# Fitting an antibody Fv to a DUF4911 domain-containing protein

This site asks a binder to handle charge, nonpolar surface and exposed backbone at once. The target, a DUF4911 domain-containing protein from Planctomycetota, presents a helix on which arginines and an aspartate lie near a methionine and a tyrosine. A proline-rich loop follows, with main-chain groups open to hydrogen bonding.

Target sequence: MEFQTVGQEKDRFYSRLSMIPGIRPMPSVGDWILLQVARPAEVARRVARKFDATIISVPRHVDGAVRVTVRDPKTNERLLRTLREAVA

Starting antibody: VH: QVQLQQSGGGSVKPGGSLKLSCSASGFTITDYLMSWVRQTPEKRLEWVASMTPEGTTHYPDTVKGRFTISRDTVKNIVYLQMSSLRSEDTAMYYCVRLNWRSSYWGQGTTVTVSS VL: DVLLTQTPLSLPVSLGEQASISCRSSQSLVDKFDNNFFEWYLQKPGQSPKLLIYKISDRASGVPDRFSGSGSGTDFTLKISRVEAEDLGIYYCFQWQYGRATFGGGTKLEIK

All structures and outcomes here are computed predictions, unconfirmed by experiment. H: and L: mark the antibody's heavy and light chains, target residues have no prefix, and numbering runs sequentially along each chain. Each round starts from the baseline, the best design so far.

## Round 1: L:D31->N and L:D34->G

Predicted binding is much weaker with L:D31->N and L:D34->G. In the baseline, these CDR-L1 aspartates hold the target loop: L:D31 makes a backbone hydrogen bond with R24, and L:D34 bonds to the main chain of G22. The variant cannot be placed reliably, so its contacts are unknown, and neither swap is kept.

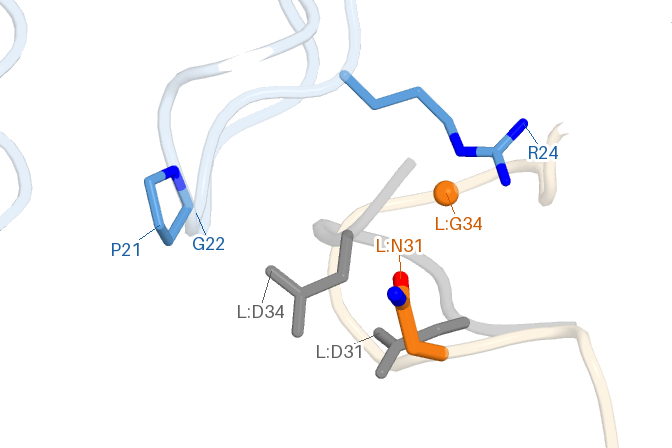
L:D34->G and L:D31->N, laid onto the baseline pose, with old side chains in gray, new ones in orange and target P21, G22 and R24 in blue. Each close-up shows one of several predicted models, with close polar atoms joined by dashes; only those that persist from model to model count as bonds in the text.

## Round 2: H:P53->L and L:D31->F

The modelled interface deteriorates sharply when H:P53->L accompanies L:D31->F. The CDR-H2 proline rests against R16, and the aspartate bonds with R24. Losing proline's rigidity or adding bulk could disturb the fit, but the variant has no dependable binding geometry to show which. The baseline stays.

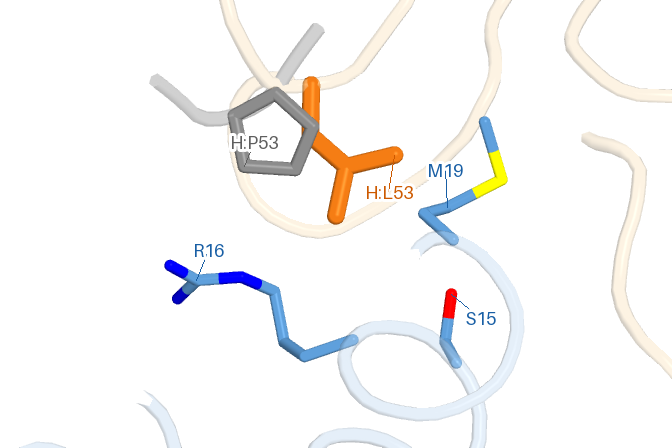
H:P53->L beside target S15, R16 and M19.

## Round 3: H:D31->G, L:F37->I and L:Y98->G

A variant with H:D31->G, L:F37->I and L:Y98->G is predicted to bind far worse and is dropped. It gives up the CDR-H1 carboxylate that pairs with R12 and R16, the ring against S18, and the CDR-L3 ring covering M19 and P21. Its position on the target is uncertain, and any of these losses could be responsible.

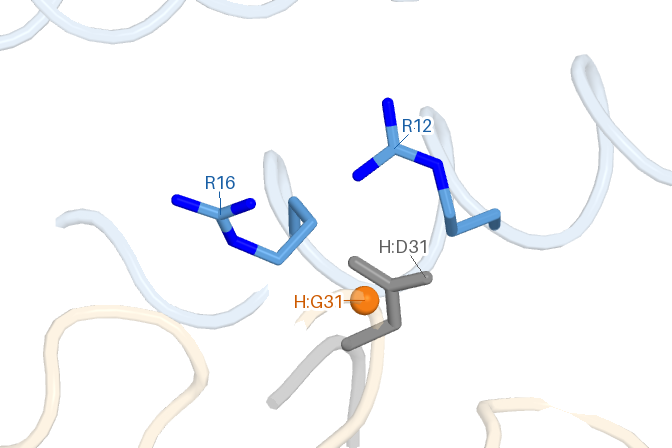
H:D31->G with target R12 and R16.

## Round 4: H:E54->Y, H:N99->H and L:Y98->I

Together, H:E54->Y, H:N99->H and L:Y98->I are predicted to be highly damaging. The baseline glutamate forms salt bridges with R16 and R84, the CDR-H3 asparagine hydrogen-bonds to D11 and S15, and the tyrosine lies over M19 and P21. No trustworthy complex emerges to separate the effects, and all three swaps are discarded.

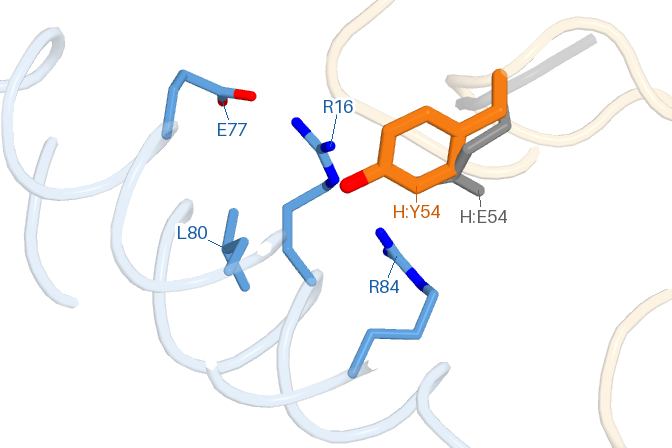
H:E54->Y, laid onto the baseline pose, near target R16, E77, L80 and R84.

## Round 5: H:E54->D, L:N35->K and L:F37->Y

The modelled interaction gets weaker with H:E54->D, L:N35->K and L:F37->Y, so the baseline stands. The shorter acid no longer reaches R16 or R84. Lysine preserves the asparagine's bonds to the S18 and I23 backbone, while the new tyrosine leaves S18 and only grazes Y14 and P25. H:N99 also loses its bonds to D11 and S15. Gains elsewhere, including H:P53 against M19, apparently fail to compensate.

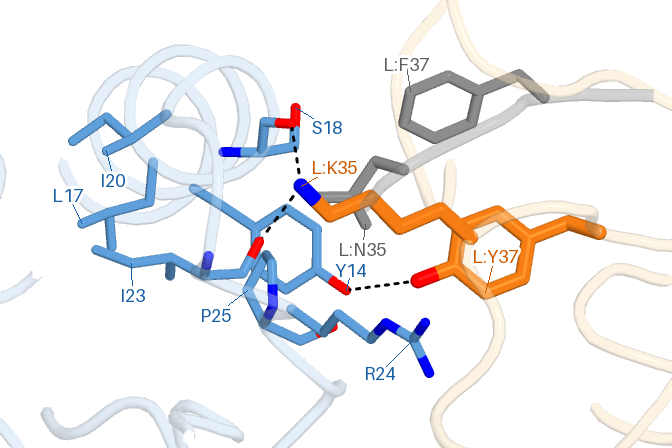
L:N35->K and L:F37->Y among target Y14, S18, I23, R24 and P25.

## Round 6: L:D31->S and L:K32->R

With L:D31->S and L:K32->R, predicted binding is stronger, and both swaps enter the baseline. The lysine only brushes R24 and Q36, whereas arginine forms a salt bridge with D63 on another target loop. Serine gives up the backbone bond to R24. Arginine's long reach and carboxylate-pairing guanidinium make it the likelier source of the gain, although the swaps are not tested separately.

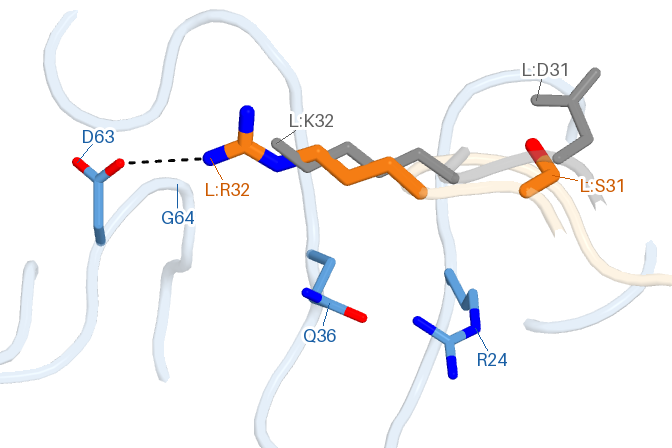
L:K32->R and L:D31->S with target R24, Q36, D63 and G64.

## Round 7: H:Y32->F, H:T52->D and L:F37->T

Combining H:Y32->F, H:T52->D and L:F37->T makes the modelled interaction much weaker. Phenylalanine sits more snugly against D11, R12 and S15, but threonine loses the old ring's contact with S18. Aspartate puts a charge against nonpolar M19, probably at a cost in desolvation. The antibody shifts, breaking the H:E54 bridge to R16 and the H:N99 bond to S15. Nothing carries forward.

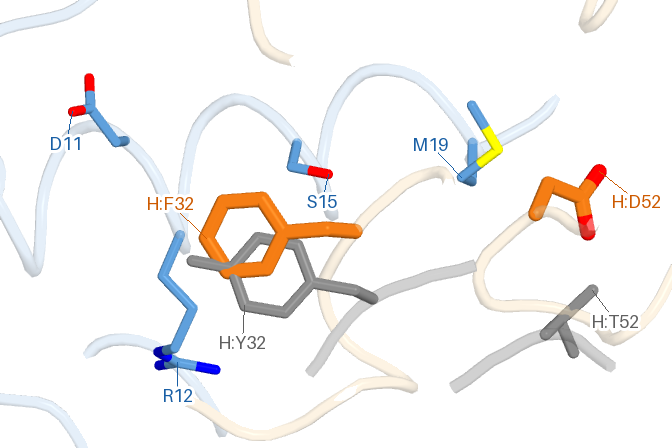
H:Y32->F and H:T52->D alongside target D11, R12, S15 and M19.

## Round 8: H:P53->V, H:E54->D and L:D34->G

The swaps H:P53->V, H:E54->D and L:D34->G leave predicted binding far weaker and are set aside. They alter both sides of the interface: CDR-H2, where proline meets R16 and M19 and glutamate pairs with R16 and R84, and CDR-L1, where aspartate bonds to G22. The resulting complex is too uncertain to interpret.

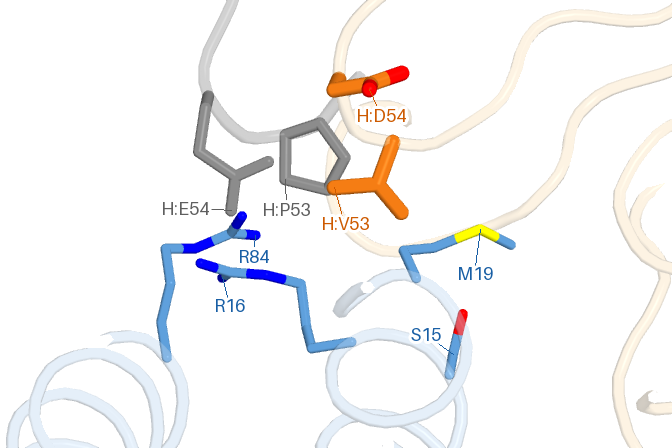
H:P53->V and H:E54->D near target S15, R16, M19 and R84.

## Round 9: H:P53->L and L:R32->N

Pairing H:P53->L with L:R32->N is predicted to be very damaging, and the baseline is unchanged. Asparagine lacks the charge for arginine's salt bridge to D63, and leucine replaces the compact ring against R16 and M19. As with the earlier proline replacements, no reliable placement is found, which suggests that CDR-H2 depends on proline's shape.

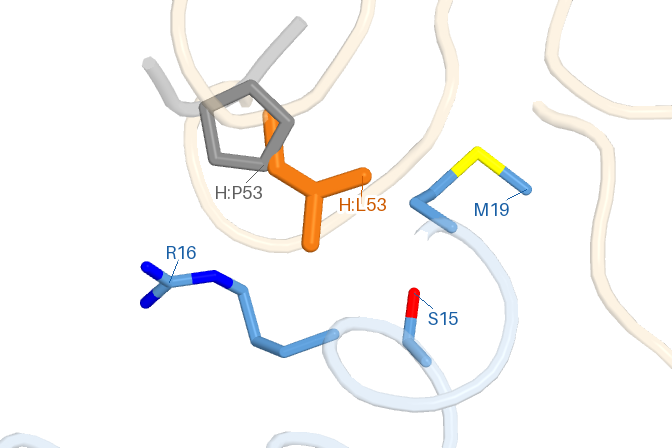
H:P53->L and the target helix residues S15, R16 and M19.

## Round 10: H:E54->D, L:F33->Y and L:N35->S

The modelled interface improves with H:E54->D, L:F33->Y and L:N35->S, making this the new baseline. Tyrosine retains the backbone bond to I23 and the ring contacts with Q36, V37 and A38. Serine still touches S18 but drops the asparagine's hydrogen bonds, and the shortened acid loses its salt bridges.

These local changes do not explain the gain. The heavy chain may sit more favorably, since H:D31 gains a backbone bond to S15 and H:Y32 bonds to D11, although the H:N99 bond to S15 and the H:W100 bond to D11 disappear.

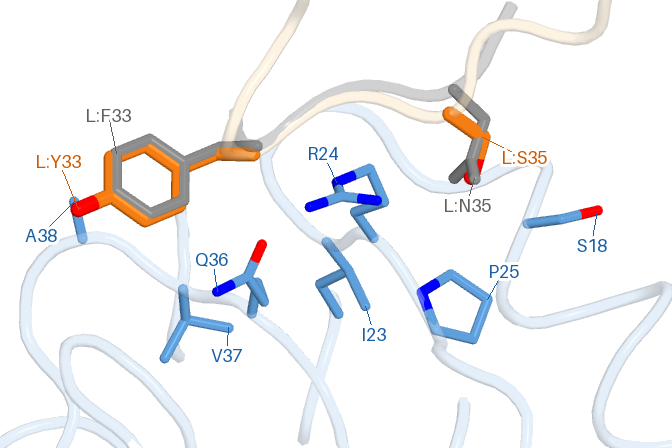
L:F33->Y and L:N35->S with target S18, I23, R24, Q36, V37 and A38.

## Round 11: H:D31->N and L:F37->L

After H:D31->N and L:F37->L, the antibody is predicted to bind much worse, and both are rejected. The aspartate pairs with R12 and R16 despite the nearby negative E77, while the phenylalanine now only skims S18. A neutral amide cannot form those salt bridges. That is a plausible cause, but the variant yields no credible complex and the leucine may contribute.

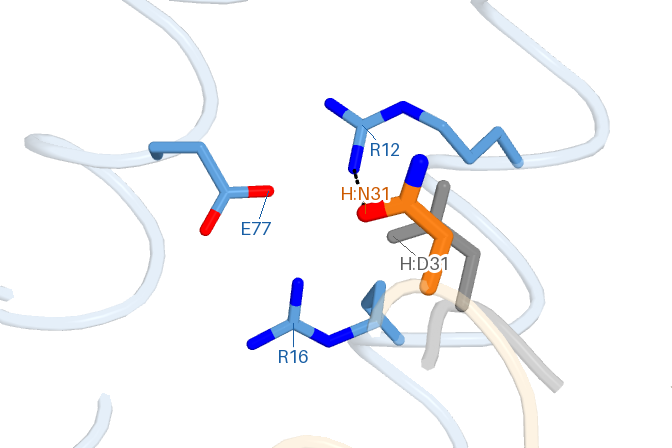
H:D31->N near target R12, R16 and E77.

## Round 12: L:R32->N, L:Y33->N and L:D34->S

Predicted binding becomes far weaker with the adjacent swaps L:R32->N, L:Y33->N and L:D34->S. The baseline stretch bridges to D63, lies across Q36 to A38, and bonds along G22 to R24. Its replacement makes only glancing contact with R24 and Q36. The antibody moves and L:Y98 leaves M19, consistent with CDR-L1 acting as an anchor. The baseline holds.

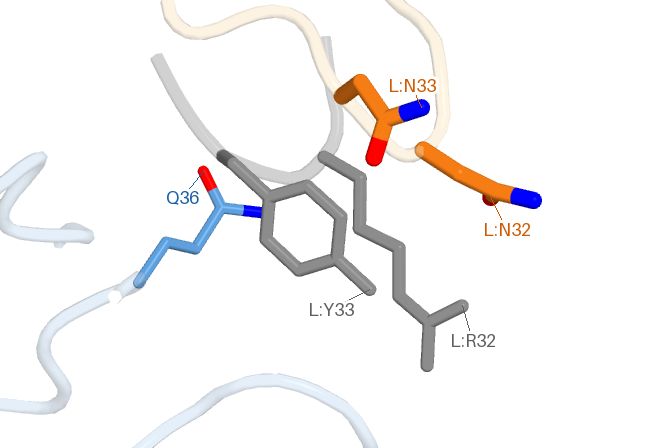
L:Y33->N and L:R32->N near target Q36, with the old binder laid onto the new pose.

## Round 13: H:Y32->H, L:Y33->M and L:S35->L

Under H:Y32->H, L:Y33->M and L:S35->L, the modelled interface deteriorates severely. The swaps replace a tyrosine bonded to D11, exchange the flat ring over Q36 to A38 for a flexible chain, and add bulk beside S18. Without a reliable pose, the cause remains open. None is retained.

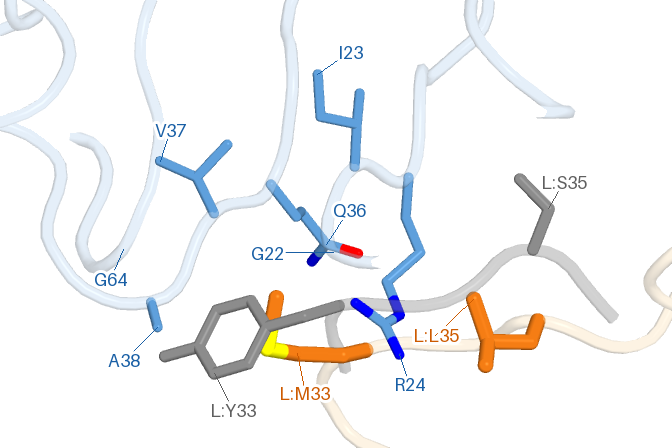
L:Y33->M and L:S35->L with target G22 to R24, Q36 to A38 and G64.

## Round 14: H:T52->A and L:F37->I

H:T52->A with L:F37->I is predicted to be strongly damaging and is not adopted. Alanine still meets M19, and isoleucine loses only a faint contact with S18. Yet the antibody repositions, L:Y33 loses its backbone bond to I23, and the hydrogen bonds around D11 rearrange. One or both original residues may support the binding loops more than their target contacts suggest.

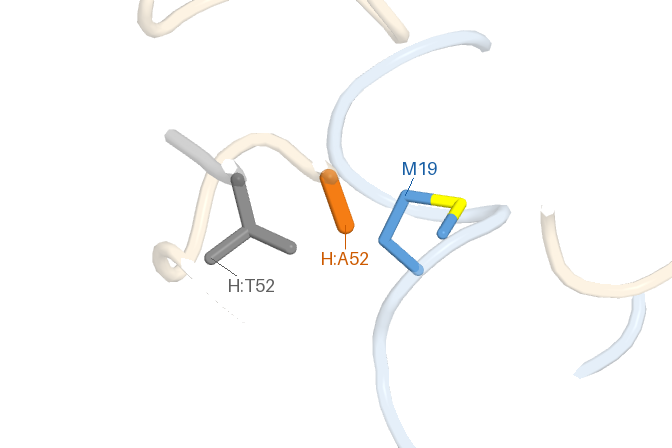
H:T52->A beside target M19.

## Round 15: H:T52->L and L:A101->L

H:T52->L with L:A101->L is predicted to be advantageous, and the pair joins the baseline. H:L52 contacts M19 as threonine does, but its larger nonpolar surface plausibly suits methionine better. H:N99 also settles against S15. Neither alanine nor leucine at L:101 makes a lasting target contact, so any contribution there is probably indirect.

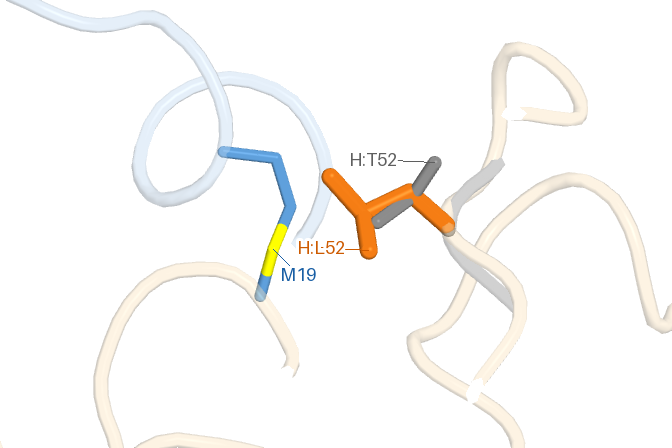
H:T52->L beside target M19.

## Round 16: H:T30->E and L:S35->N

The modelled interaction gets weaker on making H:T30->E and L:S35->N, so neither stays. Glutamate, like threonine, hardly reaches R16. The restored asparagine regains its bonds to the S18 and I23 backbone, but L:R32 loses its backbone bond to R24 and L:Y98 loses its hold on I20. Hydrogen bonds gained at one position seem to come at the expense of others.

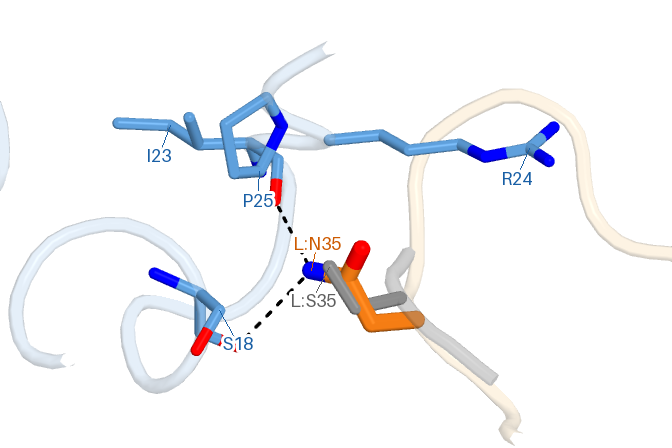
L:S35->N with target S18, I23, R24 and P25.

## Round 17: H:R97->H and L:R32->D

A design carrying H:R97->H and L:R32->D is predicted to bind worse and does not replace the baseline. Aspartate keeps the backbone bond to R24 but loses the arginine's interactions with D63, as expected from reversing the charge. Histidine loses a marginal contact with D11, while H:L52 slips off M19 and H:N99 off S15. Either swap may contribute.

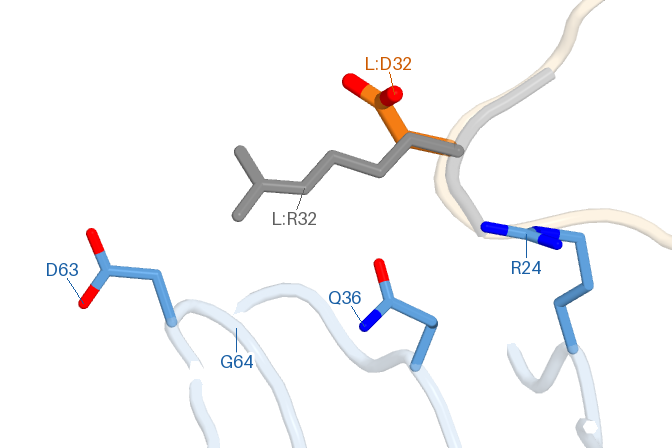
L:R32->D with target R24, Q36, D63 and G64.

## Round 18: H:Y32->L and L:S35->Y

Much weaker predicted binding follows H:Y32->L and L:S35->Y, and both are dropped. Leucine cannot supply the hydrogen bond to D11, and the bulky new tyrosine leans on R24 instead of S18. H:D31 loses its salt bridges to R12 and R16, which a bridge gained between H:R101 and D11 apparently cannot offset.

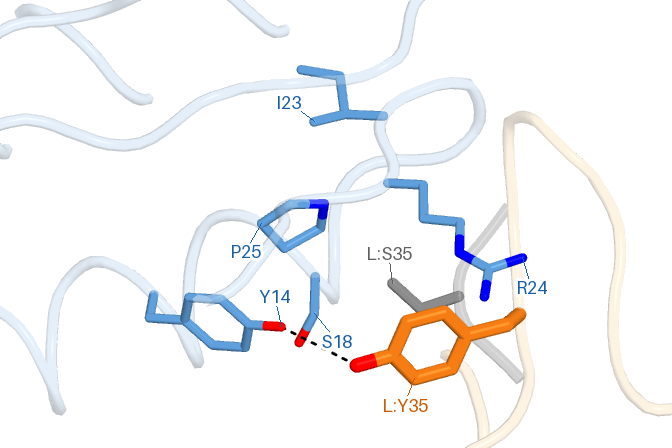
L:S35->Y among target Y14, S18, I23, R24 and P25.

## The resulting design

The best design comes from round 15 and is predicted to bind far better than the start, with a confidently modelled interface. It carries H:T52->L, H:E54->D, L:D31->S, L:K32->R, L:F33->Y, L:N35->S and L:A101->L.

Final antibody: VH: QVQLQQSGGGSVKPGGSLKLSCSASGFTITDYLMSWVRQTPEKRLEWVASMLPDGTTHYPDTVKGRFTISRDTVKNIVYLQMSSLRSEDTAMYYCVRLNWRSSYWGQGTTVTVSS VL: DVLLTQTPLSLPVSLGEQASISCRSSQSLVSRYDSNFFEWYLQKPGQSPKLLIYKISDRASGVPDRFSGSGSGTDFTLKISRVEAEDLGIYYCFQWQYGRLTFGGGTKLEIK

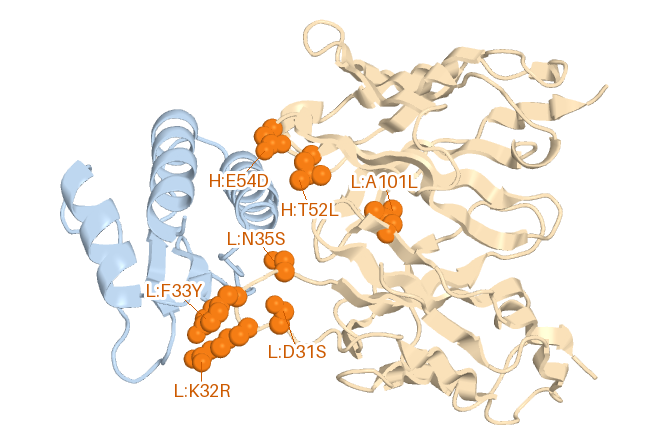
The whole final complex, with the target in pale blue, the antibody in pale orange and side chains that differ from the start as orange spheres.

## What this target wants from a binder

Every round combines swaps, so preferences at single positions are inferences. Along the helix, the predictions favor an acid at H:31 for R12 and R16, with hydrogen-bonding H:Y32 and H:N99 facing D11. They favor nonpolar surroundings for M19, supplied by H:L33, H:L52, H:P53, L:W96 and L:Y98. H:W100, which is never varied, covers Y14 and P27.

Along the target loops, the predictions favor arginine at L:32 for D63, an aromatic ring at L:33 over Q36 to A38, and aspartate at L:34 for the G22 backbone. Small serines suit the flanking positions L:31 and L:35.

The modelled results argue against neutralizing H:D31, placing an acid at H:52 or L:32, and adding bulk at L:35. Every variant replacing H:Y32, H:P53 or L:F37 is also predicted to bind worse, although L:F37 ends up with little target contact. By contrast, the salt bridges of H:E54 can be given up in a suitable combination, so visible contacts alone are an incomplete guide to which side chains to keep.